The target is L-dopachrome isomerase from Trichuris muris.

Target sequence: MPMITVASSVPADQIPVEFCSLLTDLLAAMLQKPRERVVVHLMSDQRVRVGNSDEPSVVASLSSIGKIGADFNQEHLNQLCSFFRKHLNVSPKNTVVRFVDLIPINVAWNGQLRDK

Starting nanobody, numbered sequentially along the chain like the target: EVQLQASGGGFVQPGGSLRLSCAASGYTGKIFIMGWFRQAPGKEREFVSAIINFDSPTTYYADSVKGRFTISRDNSKNTVYLQMNSLRAEDTATYYCAPAFLIGRNRFEASEDYWGQGTQVTVSS

The predicted pose of the binder on its target:
């Protein structure tokens, strides 16, 4: 179950209405999972500060069962940074991403743990 | 640094076929999406095709080439191919390969940092 949370200082009225749908497409492609298994949680209008900058910013967390780690994360980051620059006008230097490799027993959806 | 070499261009009659190759070094197993882009004289570079390959390849095509072009990847040779069939005069362009970034519904961009010289495809009428 791929999941991403995106907290951004960008106001909601400056974010494309299709942002979450397009980000679902990106995650499904990146992680080779069906679209119906992708969760996107966007939090606009947040008080987010990266270092000493007042520029628009993103703090994101990408989690998945597998396809997270040293062989994957740099390419995930490259894709996400291009996506956030294009749709949020946030530069990579103001983008922070946490990557979480999930153990199936620690994920649940539709009343079931993902180990089944 | 990554080196991407596009080759296989040439002159062909309308209706003919060509196969382009893109050899990548330093990216084995780390590039999620490889794409083909083209630029005709006086026009902007445009997306042609892309392939994602981890477990099962997923392919994407611009509407203008769908059904005529086929993208494929040979992991043993770390090479991506573009088979171009039923070529038309409007397919005349310089073709480039690059890592691609999915930014919209069937919309891809590539970093200009990876553009090589490309390979010329000319379809003469």
């Amino acid at each position: 179950m791929p999941m991403i949370t995106v907290a951004s200082s960008v106001p909601a009225d400056q974010i494309p209405v299709e942002f979450c749908s397009l980000l679902t497409d990106l995650l499904a492609a990146m992680l080779q999972k069906p679209r119906e298994r992708v969760v996107v949680h966007l939090m606009s209008d947040q008080r987010v500060r990266v270092g000493n900058s007042d520029e628009p910013s993103v703090v994101a967390s990408l989690s998945s069962i597998g396809k997270i780690g040293a062989d994957f994360n740099q390419e995930h980051l490259n894709q996400l940074c291009s996506f956030f620059r294009k749709h949020l006008n946030v530069s990579p230097k103001n983008t922070v991403v946490r990557f979480v490799d999930l153990i199936p027993i620690n994920v649940a959806w539709n009343g079931q743990l993902r180990d089944k | 640094e990554v080196q991407l070499q596009a080759s296989g261009g040439g002159f062909v009659q309308p209706g003919g076929s060509l196969r382009l190759s893109c050899a990548a070094s330093g990216y084995t197993g780390k590039i999620f999406i490889m794409g083909w882009f083209r630029q005709a004289p006086g026009k902007e570079r445009e997306f042609v095709s892309a392939i994602i390959n981890f477990d099962s390849p997923t392919t994407y095509y611009a509407d203008s080439v769908k059904g005529r072009f086929t993208i494929s990847r040979d992991n043993s040779k770390n090479t991506v191919y573009l088979q171009m069939n039923s070529l038309r005069a409007e397919d005349t362009a310089t073709y480039y390969c690059a890592p691609a970034f999915l930014i919209g519904r069937n919309r891809f961009e590539a970093s200009e940092d990876y553009w090589g010289q490309g390979t010329q495809v000319t379809v003469s009428s």

Everything said here about structures and binding comes from computational prediction, not measurement.

Trial 1: what does G29H+K30L+D55I+I103N do to the starting binder, our first baseline?

Prediction: It binds more weakly. Binder D55 in CDR2 has a salt bridge to target K67, which isoleucine cannot form. Binder I103 in CDR3 lies against target K86, and asparagine offers less nonpolar surface. Either could matter, but the variant has no reliable pose to check.

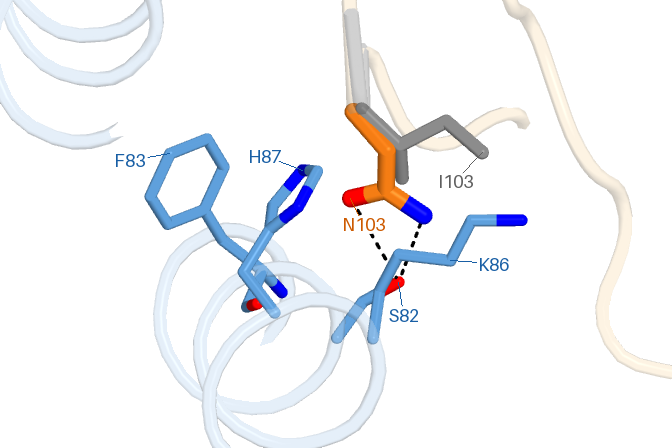
Binder I103N beside target F83, K86 and H87, with the old side chain gray, the new one orange and target residues blue. Throughout, dashed lines are the polar contacts of just the one model drawn; a bond that most other predictions lack is treated as absent in the text.

Trial 2: how does F32G+I52D+F54Y fare?

Prediction: The variant binds far more weakly, with no dependable pose. In the baseline, binder F32 in CDR1 rests on target F72, E75 and H76, while binder I52 and F54 in CDR2 cover target A29, Q32 and F72. Removing a ring and putting a charge against alanine plausibly spoils this packing; the tyrosine cannot be judged separately.

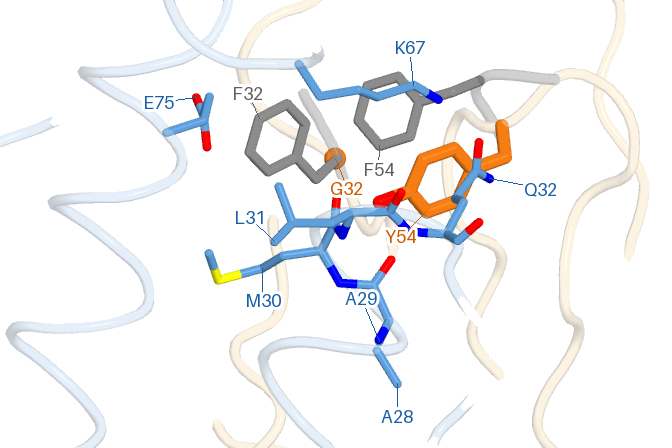
Binder F54Y+F32G laid onto the baseline pose, near target A29, M30, Q32 and E75.

Trial 3: what about I33R+D55V?

Prediction: Binding is much weaker. Binder I33 only grazes target Q79, but a long, charged arginine may be hard to fit there. Valine also removes the charge that pairs with target K67. The model cannot place the variant confidently, so both explanations are inferences.

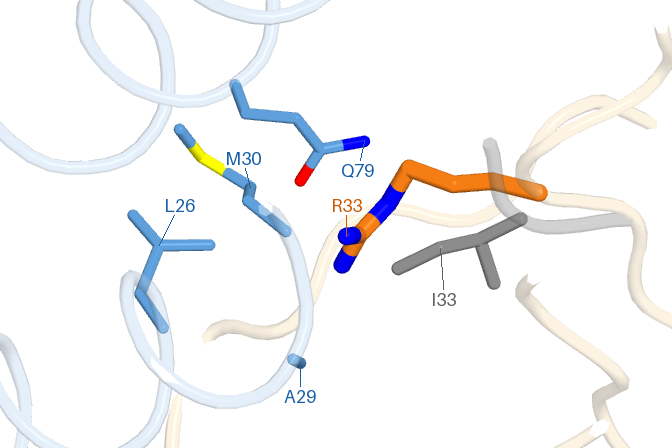
Binder I33R overlaid on the baseline pose, with target L26, A29, M30 and Q79.

Trial 4: what follows from F101D+L102I in CDR3?

Prediction: This binder holds far more weakly and finds no clear pose. Baseline F101 lies across target N78, Q79 and S82, and binder L102 contacts target L26 while its backbone hydrogen-bonds to target Q79. Aspartate replaces a broad nonpolar face with a small charged group, and isoleucine branches closer to the backbone. Either might unsettle the loop.

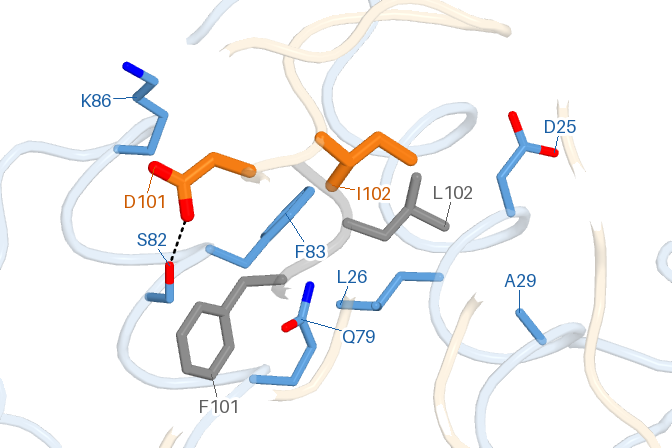
Binder L102I+F101D among target L26, Q79, S82 and F83.

Trial 5: how does I33V+D55E compare?

Prediction: It binds more weakly, and its placement is uncertain. Valine trims a binder side chain that scarcely reaches the target. Glutamate keeps the charge of binder D55 but extends it, so the geometry of the bridge to target K67 may matter as well as the charge.

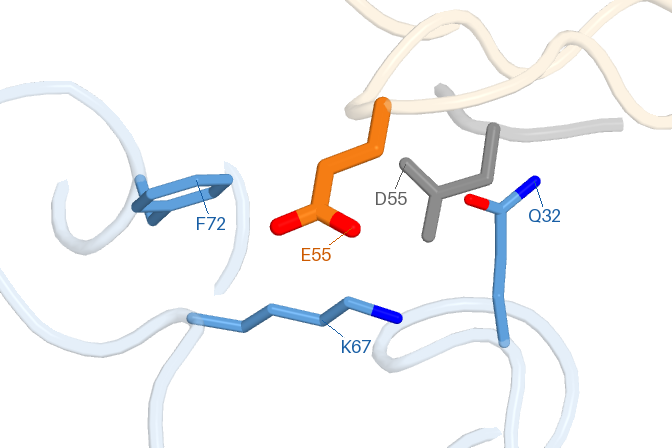
Binder D55E with target Q32, K67 and F72.

Trial 6: what happens with D55Q+A100Q+G104W?

Prediction: Binding weakens sharply, and no trustworthy pose emerges. Glutamine at binder position 55 cannot form the salt bridge. The other mutations enlarge small CDR3 residues: A100, whose backbone bonds to target Q79, and G104, which brushes target L22. Crowding is possible, though every variant so far that replaces D55 also does worse.

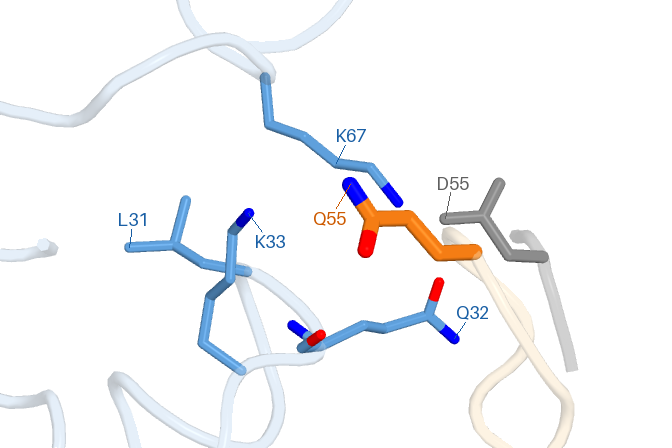
Binder D55Q placed on the baseline pose, near target Q32, K33 and K67.

Trial 7: where does N53L+F54H+G104D+E109Q leave us?

Prediction: With a variant that binds more weakly. Binder N53 has no lasting contact and G104 very little. Histidine is more polar than the binder F54 ring that lies on target Q32 and F72, and glutamine cancels the salt bridge from binder E109 to target K86. Without a settled pose, the cause stays open.

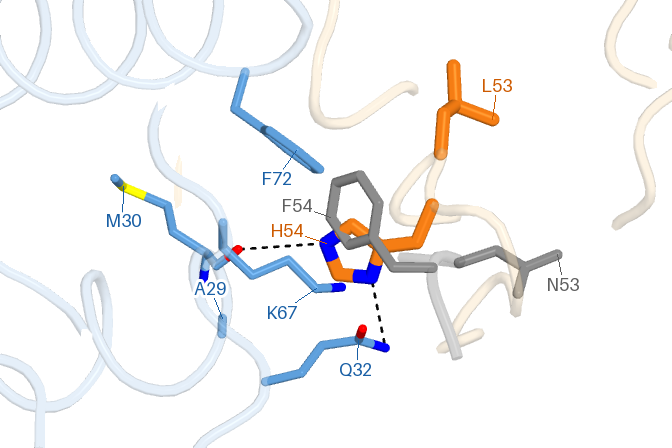
Binder F54H+N53L beside target A29, M30, Q32 and F72.

Trial 8: what is the effect of L102Y+R107G?

Prediction: Much weaker binding, with the pose unresolved. Binder R107 sits near target K86, a like charge, so removing it should ease repulsion, although glycine may loosen the loop. Tyrosine at binder position 102 may bring a hydroxyl against nonpolar target L26, where it would lack a partner.

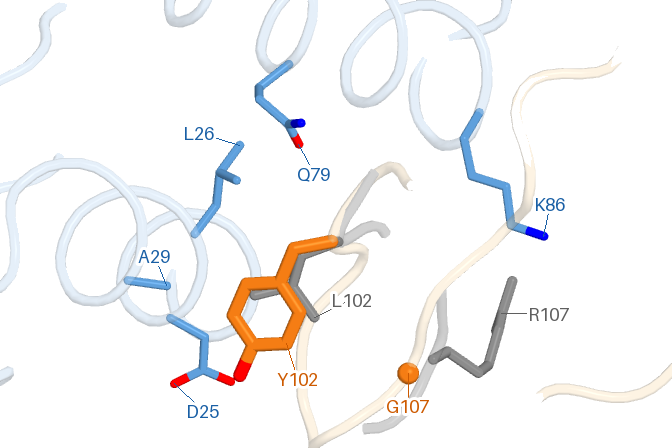
Binder L102Y+R107G with target D25, L26, Q79 and K86.

Trial 9: what does F54Y+R107Y bring?

Prediction: The variant binds more tightly and becomes the baseline. Binder Y54 keeps the ring contacts with target Q32 and F72, adds packing on target M30 and hydrogen-bonds to its backbone. Binder Y107 makes no steady contact, but the positive charge near target K86 is gone. Both changes could help. F54Y also appears in trial 2, which shows how little a combined result says about one mutation.

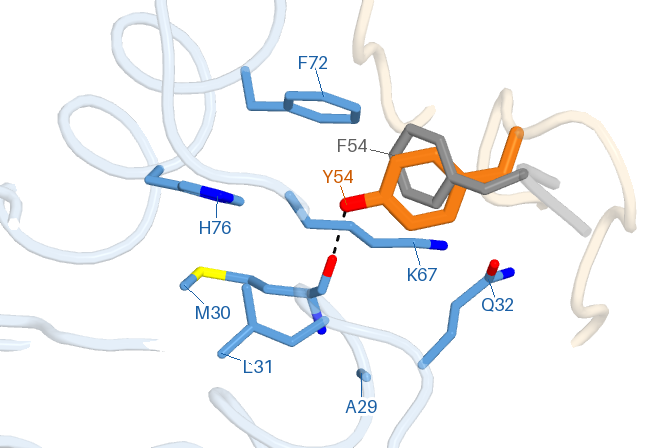
Binder F54Y near target M30, Q32 and F72.

Trial 10: what comes of F32Q+I52E+E109R?

Prediction: Binding is far weaker, and the model finds no convincing arrangement. Binder F32 only skims target E75 in this baseline, while binder I52 still contacts target A29; both become polar. Arginine at binder position 109 replaces an attraction to target K86 with likely repulsion.

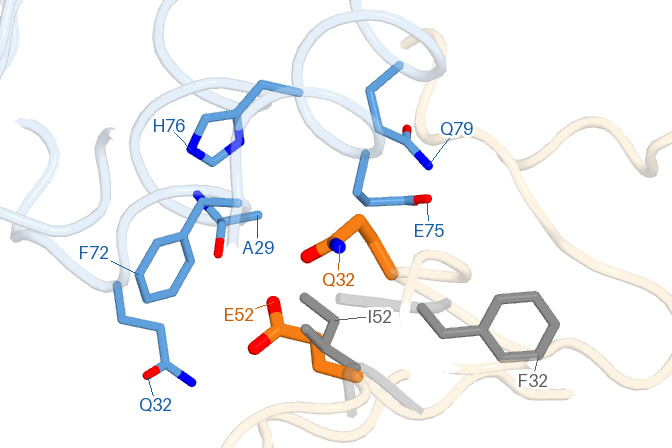
Binder F32Q+I52E superimposed on the baseline pose, with target A29, F72, E75 and Q79.

Trial 11: how does F101R+L102Y turn out?

Prediction: It binds much more weakly, without a credible pose. As in trial 4, a charged residue replaces the binder ring lying on target N78, Q79 and S82. As in trial 8, tyrosine replaces the binder leucine on target L26. The repetition casts suspicion on both but isolates neither.

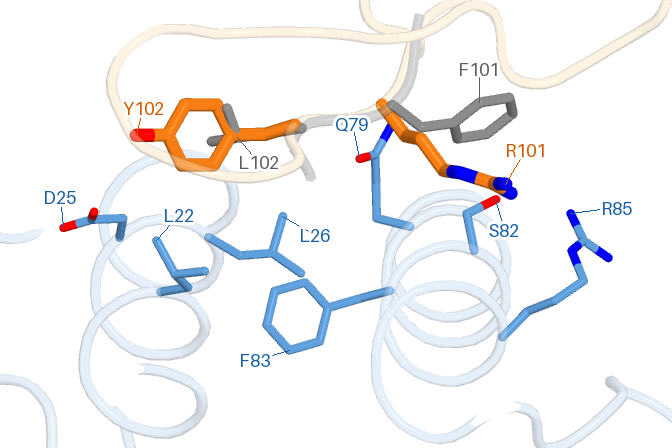
Binder L102Y+F101R laid over the baseline pose, near target L26, Q79, S82 and F83.

Trial 12: what do we get from M34I+I52L+Y54F+T58I?

Prediction: The variant binds about as tightly, and the baseline stays. Binder position 34 remains out of contact, and L52 covers target A29 as isoleucine does. Binder F54 keeps its packing on target Q32 but loses target M30 and F72, while I58 gives up threonine's hydrogen bond to target Q32. These contacts seem dispensable, unless something else compensates.

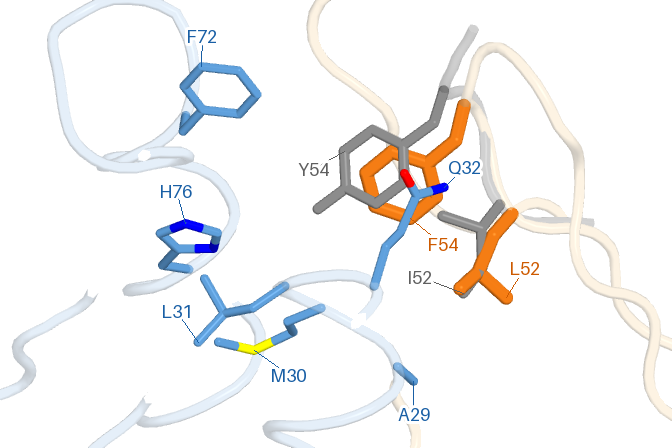
Binder Y54F+I52L beside target A29, M30, Q32 and F72.

Trial 13: what does F32L+I33L+L102F+Y107D do?

Prediction: It binds more tightly, and all its mutations carry forward. Binder L32 settles against target M30, E75 and Q79, with a backbone hydrogen bond to E75; binder L33 stays peripheral. Binder F102 extends from target L26 to L22, D25 and F83, suggesting that this largely nonpolar patch welcomes a ring without a hydroxyl. Binder D107 forms a salt bridge to target K86, while binder E109 trades its own for a hydrogen bond to target S82. The credit cannot be divided.

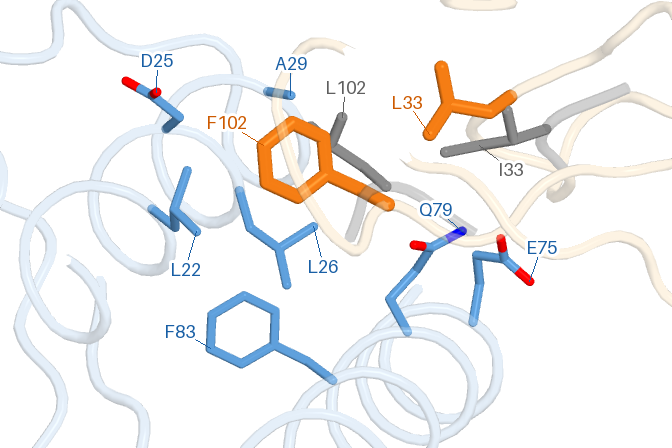
Binder L102F+I33L among target L22, D25, L26, Q79 and F83.

Trial 14: what about I31Y+F101L?

Prediction: Binding is tighter, making this the baseline. The contacts do not explain why. Binder Y31 brushes target E75 as isoleucine does, and binder L101 covers the same target N78, Q79 and S82 as phenylalanine. Binder K30 even loses its packing on target D71, and binder S56 its backbone bond to target Q32. Position 101 evidently need not be aromatic.

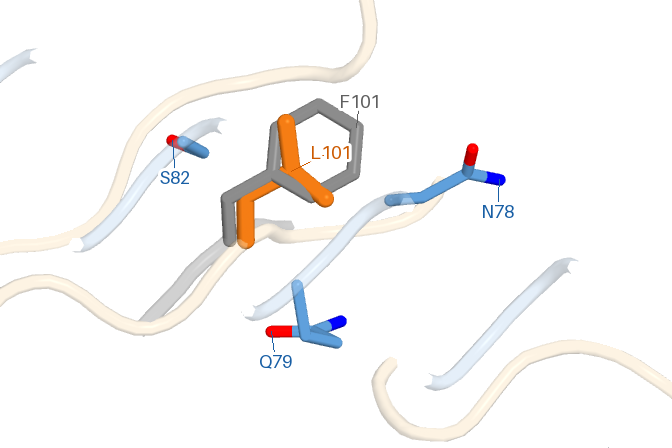
Binder F101L against target N78, Q79 and S82.

Trial 15: how does L32F+A100L+L101E+F102L compare?

Prediction: It binds far more weakly. Binder F32 keeps leucine's packing partners but loses the backbone bond to target E75. Binder E101 loses target N78, and binder L102 retreats from target L22 and F83, keeping L26. Backbone bonds from binder positions 100 and 102 to target Q79 survive, and binder S56 regains its bond to target Q32. Backbone bonds apparently cannot make up for a poorer side-chain fit here.

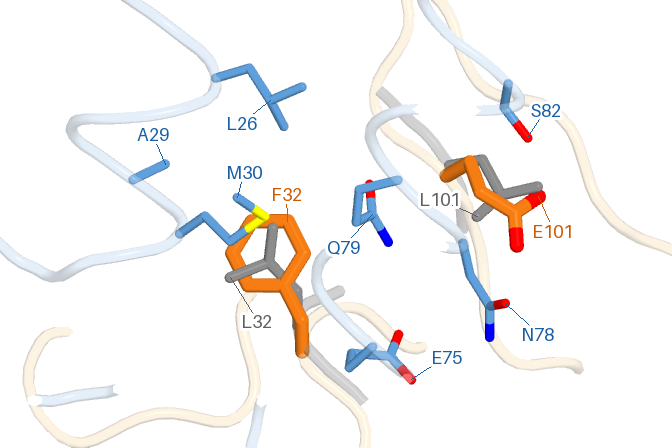
Binder L32F+L101E near target M30, E75, N78, Q79 and S82.

Trial 16: what results from Y54N+G104Y+R105L+E109D?

Prediction: Binding is essentially unchanged, and the baseline stands. Binder Y104 gains packing on target L22 and H87, while binder N54 nearly lets go of target Q32. Binder L105 touches target D25 but loses arginine's salt bridge to it and its contact with target L22. Binder D109 bridges to target K86, without the links to target S82 and R85 that glutamate makes in this baseline. Gains and losses may cancel.

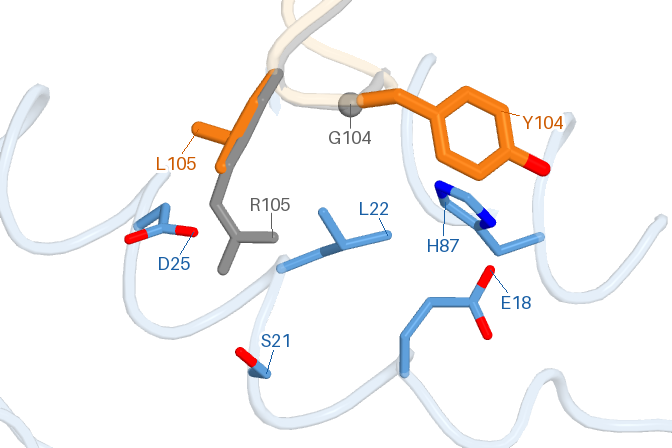
Binder R105L+G104Y with target L22, D25 and H87.

Trial 17: what happens with K30Y+S56P+S111N?

Prediction: The variant binds more tightly and replaces the baseline. Binder K30 merely grazes target E75, whereas Y30 lies against both E75 and target F72, plausibly a better use of that aromatic surface. Binder P56 has no steady contact, binder N111 just reaches target N78, and binder Y54 gains packing on target A29. The new ring is the most visible change, but it is not tested alone.

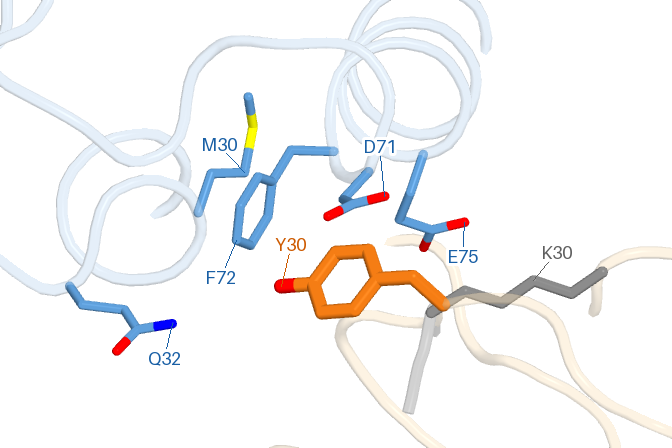
Binder K30Y beside target D71, F72 and E75.

This design is the best overall. It carries K30Y+I31Y+F32L+I33L+F54Y+S56P+F101L+L102F+R107D+S111N, has a confidently modelled interface and is predicted to bind far more tightly than the start.

Final sequence: EVQLQASGGGFVQPGGSLRLSCAASGYTGYYLLMGWFRQAPGKEREFVSAIINYDPPTTYYADSVKGRFTISRDNSKNTVYLQMNSLRAEDTATYYCAPALFIGRNDFEANEDYWGQGTQVTVSS

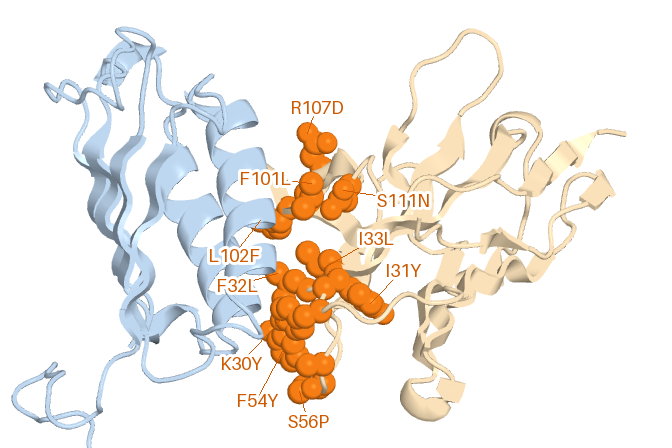
The whole final complex, with the target pale blue, the binder pale orange and side chains that differ from the start as orange spheres.

So what does this target want from a binder? The predictions favor nonpolar side chains laid across its helices and anchored by backbone hydrogen bonds, though these preferences are inferred from combined mutations. In CDR3, binder positions 100 and 102 bond through their backbones to target Q79, and I103 bonds to target H87 while resting on S82 and K86. Binder position 102 is best served by phenylalanine against target L22, L26 and F83, and position 101 by an uncharged hydrophobic residue such as leucine over target N78, Q79 and S82.

In CDR1, the predictions favor leucine at 32 against target A29, M30, E75 and Q79, and tyrosine at 30 against target F72 and E75. Binder Y54 contacts target A29 and Q32, but that position appears more tolerant. At the edges, binder R105 pairs with target D25 and binder E109 bonds to target S82, while an acidic or neutral side chain seems to suit the neighborhood of target K86.

The predictions discourage charge at binder positions 52 and 101, glycine or glutamine at 32, tyrosine at 102 and positive charge facing target K86. They also favor leaving binder D55 alone: every variant that replaces it is predicted to bind more weakly, although it is not among the final design's main contacts.